# Changing a nanobody one residue at a time against a bacterial sulfur carrier

A glycine at the very tip of the chain distinguishes the bacterial molybdopterin synthase sulfur carrier subunit, which uses that residue to carry sulfur for molybdenum cofactor synthesis. This protein was the target, and the binder was a nanobody (VHH).

Target sequence: MKLLYFAIVRERLKRSEEDIDFTGTVAELRKVLIEKYPELEPILQRVKFAVNEEYVEDEYMLRGEERVAIIPPVSGG

Starting nanobody: QVQLQESGGGLVQPGGSLRLSCAASGFFSDNDYLSWVRQAPGEGREWVSVIDVGTDFSYYVDSVKGRFTIARDNVKNTLYLLMDSLKSDDTAVYYCAKTSYDDDLYPSTYWGQGTQVTVSS

The two are predicted to dock like this:
Amino acid sequence: MKLLYFAIVRERLKRSEEDIDFTGTVAELRKVLIEKYPELEPILQRVKFAVNEEYVEDEYMLRGEERVAIIPPVSGG
Amino acid sequence: QVQLQESGGGLVQPGGSLRLSCAASGFFSDNDYLSWVRQAPGEGREWVSVIDVGTDFSYYVDSVKGRFTIARDNVKNTLYLLMDSLKSDDTAVYYCAKTSYDDDLYPSTYWGQGTQVTVSS
């Protein structure tokens, strides 16, 4: 699975992409990312996920072969 | 601080086309998002399309996929929305927006004044 990082997530990680070995729901992937990058939890709690240029919900099942975009919010609070 | 000014709205028949433009007073950063956001009367704001400046990755809401195209011109500092096959449901005020994180985990969003698009037979 390939993760694609945008905006502040890309800036803080200093990379635009990362290869990971993961299968499970989008909700589970969010938790894995927060555990891996705990300093980014405030933004990772608010990102949306996209597969094939379509937003996917937390229940979406990832098979482990996807390109998953990790998209920080486009509006502030 | 960037200022954003939309233009290109108007009255068009169903099936018609429009090109919206958004002129910016400053440069876009690679960490910026640029968006077109619309609001119909009595409704909330809907993010229609978003482009990531750093990668040119773009996103569209399902209702406009295949009909609308977001694009930008770095030389002119201009964002575009090319709208084809317009429907009455596309009637709204369309706003250009810039989302900047400015080395912060919480973004700031800067808005244009909006341009009216009316699709009516």

All structures and binding outcomes here came from computation, and none was measured. Each step made one change to the parent sequence, meaning the best design up to that point. Positions are counted sequentially along each chain, without an antibody numbering scheme.

## Step 1: G to W at position 54

The variant with G to W at position 54 was predicted to roughly preserve affinity. The new CDR2 tryptophan lay against the target's R10, but the starting design had no reliable pose to compare it with. The parent sequence kept its glycine.

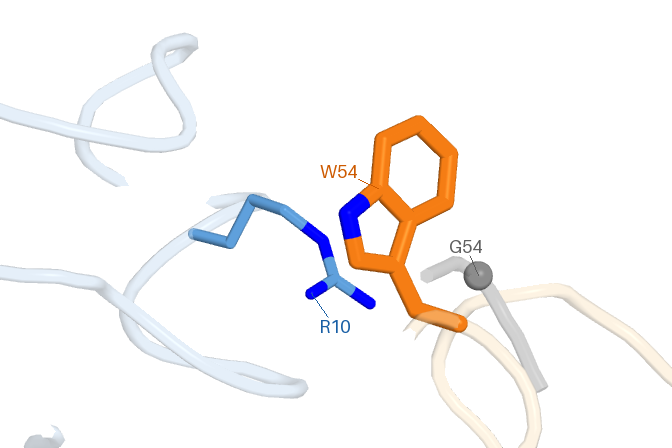
G to W at position 54 beside target R10, with the old side chain gray, the new one orange and target residues blue. Only one of the repeated predictions is pictured each time, with dashes for its possible hydrogen bonds; the text goes by what most predictions agree on, which may be fewer bonds.

## Step 2: D to V at position 104

My reading of the prediction was that D to V at position 104 weakened binding. This removed a negative charge from CDR3, but neither version docked convincingly, so contacts could not explain the loss. Aspartate stayed.

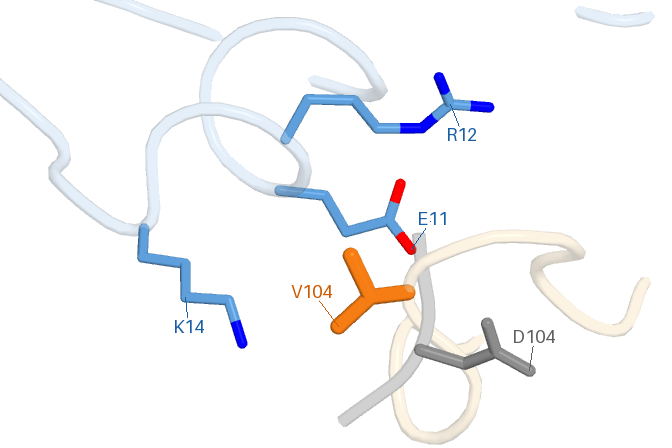
D to V at position 104 with target E11, R12 and K14, the old binder overlaid on the new pose.

## Step 3: Y to G at position 106

I counted Y to G at position 106 a predicted loser for binding. Glycine removed an aromatic ring and may have loosened CDR3, although no trustworthy pose was available to show it. The change was dropped.

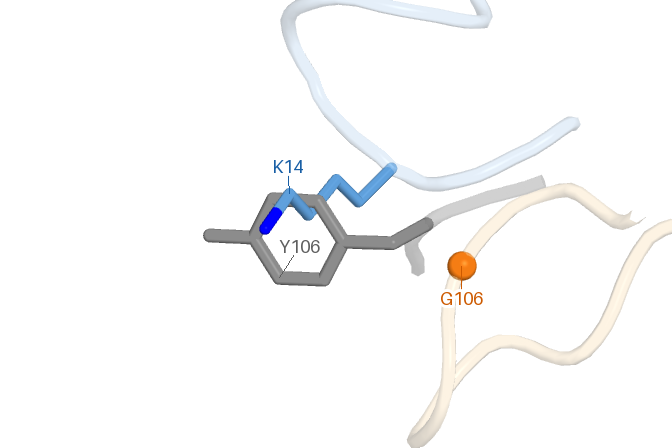
Y to G at position 106 with target K14, the old binder overlaid on the new pose.

## Step 4: T to M at position 109

When T to M at position 109 was introduced, the modelled complex was weaker. A small polar CDR3 residue became longer and greasier, but with both poses uncertain, the cause was unclear. Threonine remained.

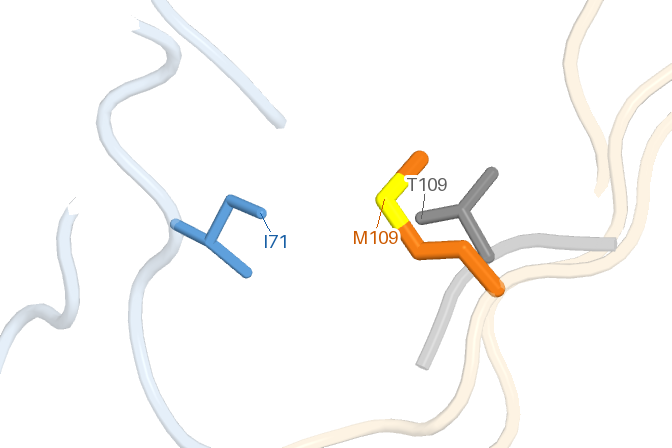
T to M at position 109 with target I71, the old binder overlaid on the new pose.

## Step 5: L to W at position 105

Taken alone, L to W at position 105 was expected to give far tighter binding than the parent sequence. With leucine the nanobody had no settled placement. Tryptophan at this CDR3 position nestled among the target's helical residues I8, R12, L40, P42 and I43, while its backbone hydrogen-bonded to target R46. The broad indole ring probably covered this largely hydrophobic patch as leucine could not, anchoring the loop. W105 was carried forward.

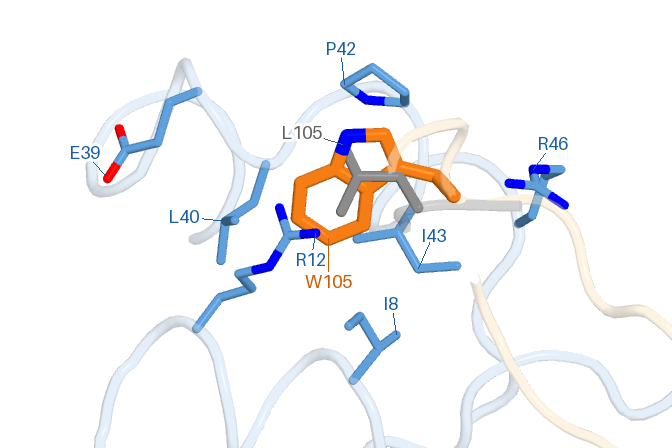
L to W at position 105 with target I8, R12, E39, L40, P42, I43 and R46.

## Step 6: Y to E at position 106

Y to E at position 106 versus the parent sequence gave a large predicted advantage to the parent. The tyrosine had rested against target R46, and with glutamate the pose became unreliable. An acid might seem a natural partner for arginine, but a flat ring against its side chain apparently served better. Tyrosine stayed, having also outperformed glycine.

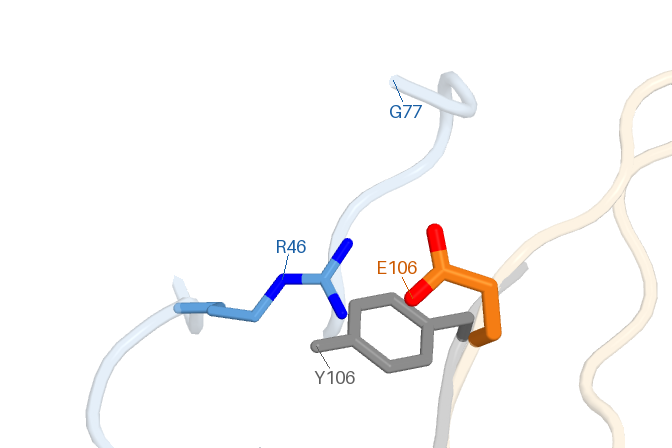
Y to E at position 106 with target R46 and G77.

## Step 7: F to Y at position 57

The variant with F to Y at position 57 was predicted to lower affinity sharply. This CDR2 phenylalanine had touched target F6, E53 and A69, whereas tyrosine left no dependable pose. Its added hydroxyl may have lacked room or a hydrogen-bond partner. The change was discarded.

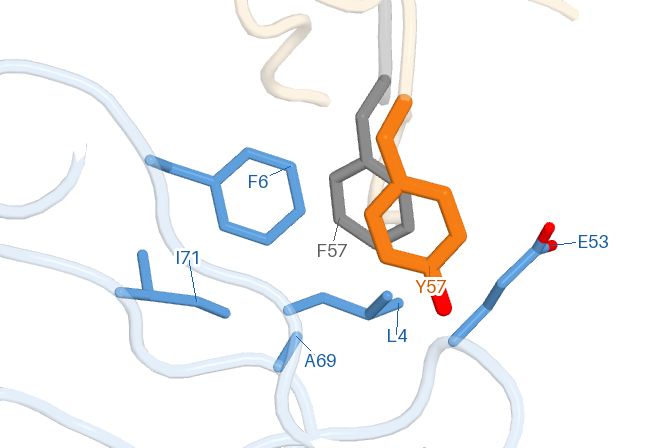
F to Y at position 57 with target L4, F6, E53, A69 and I71.

## Step 8: F to W at position 57

I read the model as saying that F to W at position 57 greatly weakened binding. Phenylalanine's fit against target F6, E53 and A69 again gave way to uncertain docking. Two larger aromatics faring badly suggested limited space, and F57 stayed.

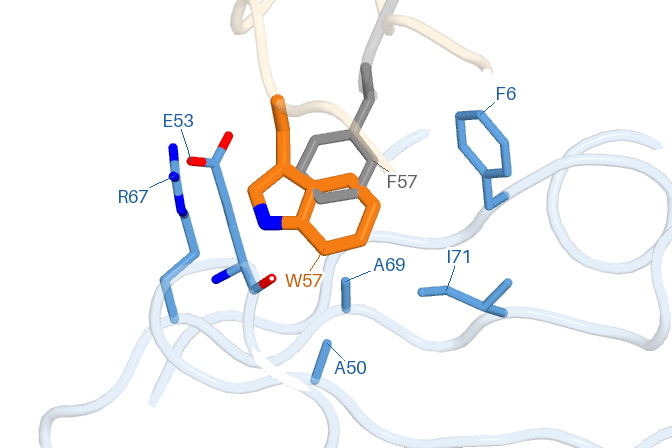
F to W at position 57 with target F6, A50, E53, R67, A69 and I71.

## Step 9: Y to V at position 101

I counted Y to V at position 101 a heavy loser in predicted binding. The CDR3 tyrosine had pressed against target I8 and P72 and hydrogen-bonded to the backbone of target P73. Valine yielded no credible pose, plausibly because it had neither the reach nor the hydroxyl. Y101 was retained.

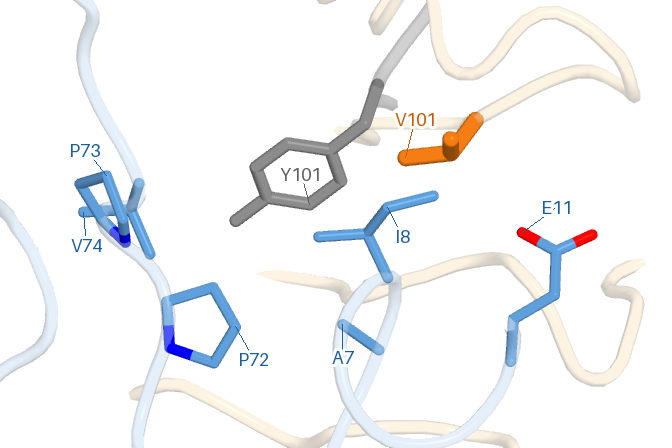
Y to V at position 101 with target A7, I8, E11 and P72 to V74, the variant overlaid on the earlier pose.

## Step 10: V to W at position 50

When V to W at position 50 was introduced, the computed complex was tighter. The CDR2 valine had touched only target V74. Tryptophan kept that contact, reached target I71 and hydrogen-bonded to target Y55, so its large ring and NH group seemed to suit a greasy surface with a polar edge.

Elsewhere, binder Y33 and T109 gained hydrogen bonds to the target backbone at P72 and G76, respectively, and binder Y101 met target A7. Binder W47 left target V74, while target R10 lost its salt bridge with binder D52 and its contact with binder T55. W50 joined the parent sequence.

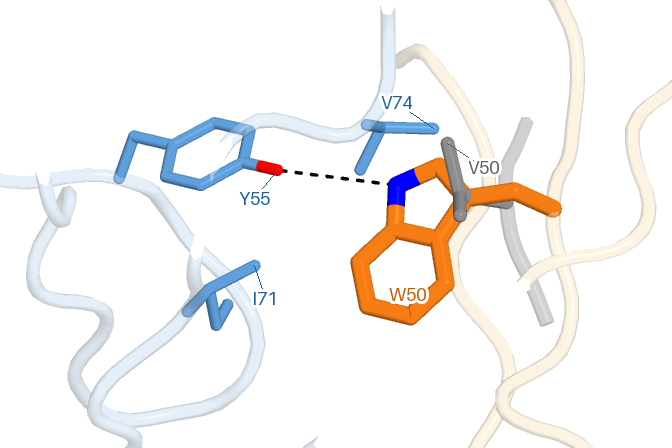
V to W at position 50 with target Y55, I71 and V74.

## Step 11: Y to P at position 33

On its own, Y to P at position 33 was expected to give far looser binding than the parent sequence. Proline in CDR1 still touched target A7 and V74 but lost tyrosine's packing and backbone hydrogen bond at target P72. Binder W50 also lost its bond to target Y55, and binder Y106 left target R46, suggesting a wider disturbance that new contacts elsewhere did not offset. Tyrosine stayed.

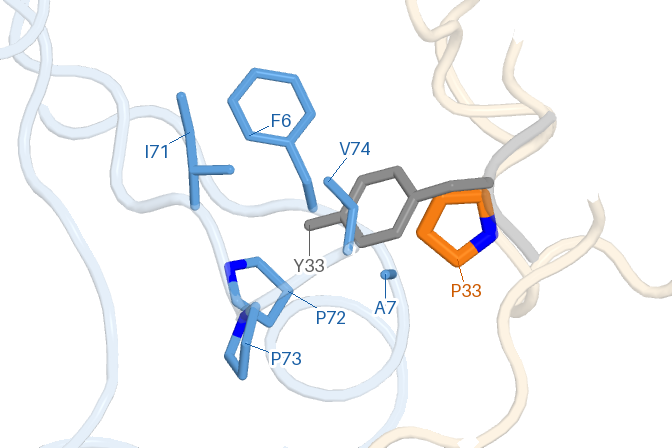
Y to P at position 33 with target F6, A7 and I71 to V74.

## Step 12: G to D at position 54

G to D at position 54 versus the parent sequence went heavily to the parent in modelled binding. Glycine had only grazed target R10, whereas aspartate lay against it and formed a salt bridge. Binder D52 also paired with R10, and binder K65 with target E54.

However, target A7 lost its backbone hydrogen bond to binder D52 and its contact with binder Y101. Those may have been worth more than the new charge pairs, which must compete with water. The change was rejected.

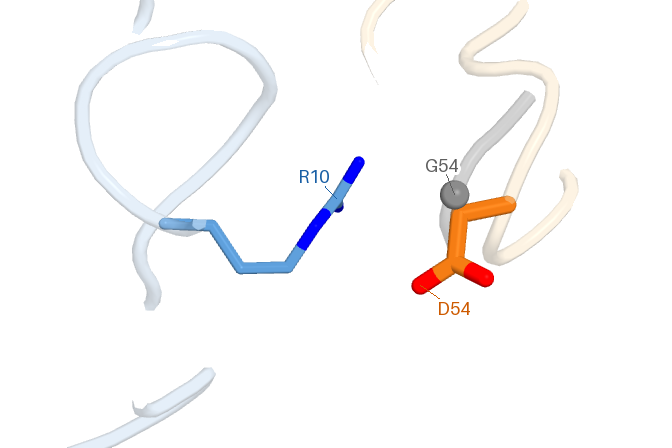
G to D at position 54 with target R10.

## Step 13: N to Y at position 31

The variant with N to Y at position 31 was predicted to enhance affinity. The CDR1 asparagine had touched only target E11, while tyrosine spanned A7, R10 and E11, probably by offering a broad face to alanine and the carbon stems of the charged residues. Binder Y33, T55 and F57 also picked up target F6, R10 and A69, respectively. Y31 was carried forward.

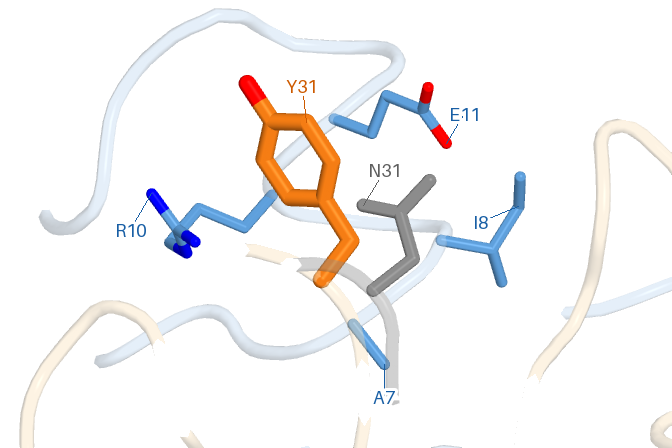
N to Y at position 31 with target A7, I8, R10 and E11.

## Step 14: Y to H at position 101

My reading of the prediction was that Y to H at position 101 weakened binding severely. Tyrosine by then contacted target A7, I8, I43 and P72 and bonded to the P73 backbone. Histidine kept only I8, and binder W50 lost its bond to target Y55. As with valine, the missing length and hydroxyl seemed to matter. Y101 stayed.

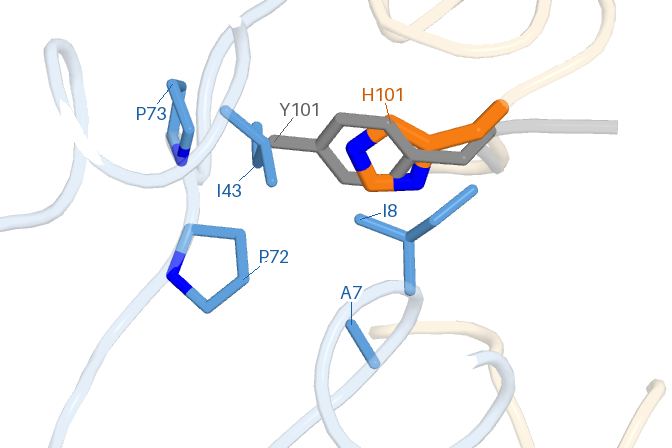
Y to H at position 101 with target A7, I8, I43, P72 and P73.

## Step 15: S to K at position 108

I counted S to K at position 108 about neutral for predicted binding. Neither CDR3 residue held a lasting contact with the target, which probably explained the tolerance, although binder Y33 slipped off target F6. The parent sequence kept serine.

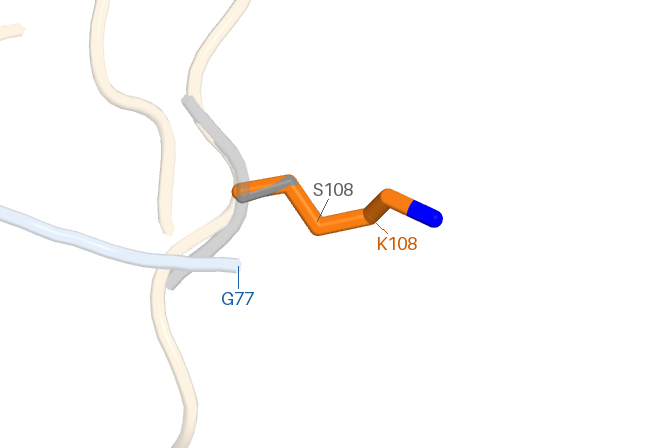
S to K at position 108 with target G77.

## Step 16: T to N at position 55

With T to N at position 55, the modelled complex was much weaker. The CDR2 threonine had sat against target F6 and R10, while asparagine merely brushed them and Y5. Binder Y31, Y33 and F57 also lost target R10, F6 and A69, respectively. Threonine's compact, methyl-bearing branch may have supported packing that an amide could not. It was retained.

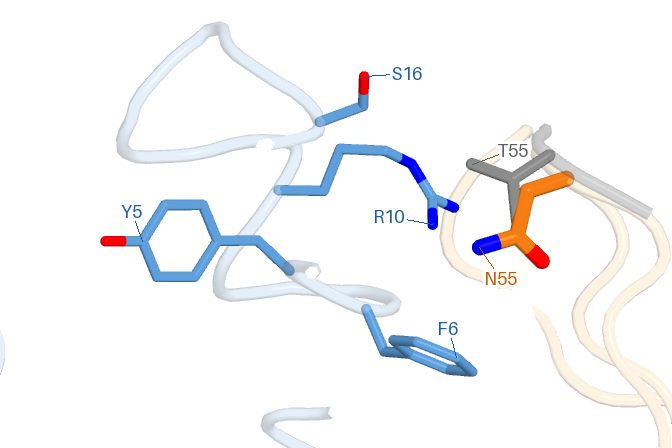
T to N at position 55 with target Y5, F6, R10 and S16.

## Step 17: Y to P at position 59

Taken alone, Y to P at position 59 was expected to bind less tightly than the parent sequence. The CDR2 tyrosine had leaned on target Y55. Proline touched target E53 instead, and binder K65 lost its hydrogen bond to that residue's backbone. Losing the aromatic pairing or distorting the binder's backbone could each have contributed. Tyrosine stayed.

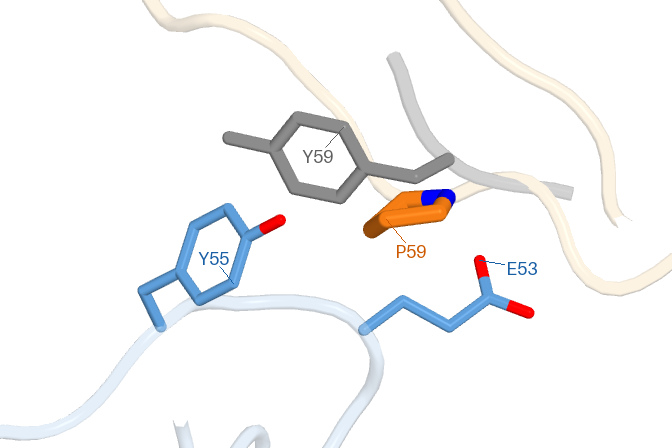
Y to P at position 59 with target E53 and Y55.

## The resulting design

The best design combined L to W at position 105, V to W at position 50 and N to Y at position 31. It had a confidently modelled interface and was predicted to bind far better than the start.

Final sequence: QVQLQESGGGLVQPGGSLRLSCAASGFFSDYDYLSWVRQAPGEGREWVSWIDVGTDFSYYVDSVKGRFTIARDNVKNTLYLLMDSLKSDDTAVYYCAKTSYDDDWYPSTYWGQGTQVTVSS

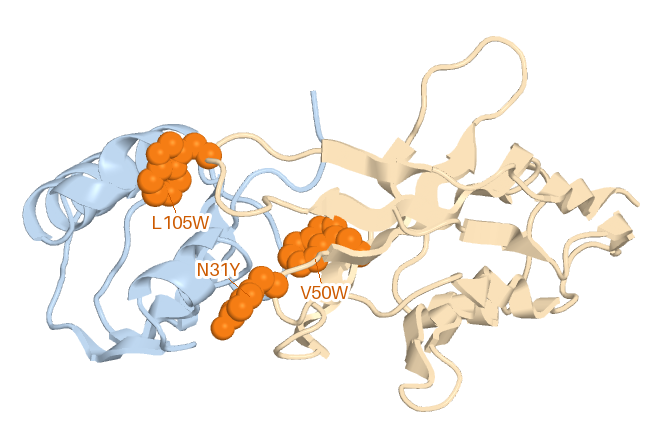
The whole final complex, with the target pale blue, the binder pale orange and the changed side chains as orange spheres.

## What this target wants from a binder

The predictions favored aromatic side chains across all three binding loops. In CDR3, that meant W105 on the target's hydrophobic helical patch, Y101 reaching the backbone of target P73, and Y106 against target R46. In CDR2, W50 linked target Y55, I71 and V74, Y59 met target Y55, and F57 and compact T55 lay against target F6. In CDR1, Y31 covered target A7, R10 and E11, while Y33 bonded to the base of the target's tail.

The predictions disfavored a larger ring at binder position 57, shorter side chains at 101 or 106, proline at 33 or 59, and asparagine at 55. Valine at 104 and methionine at 109 also lost, though only before a reliable pose emerged. Even aspartate at 54, with its added salt bridges, fared badly, so the models favored preserving close packing and backbone hydrogen bonds over adding charge pairs.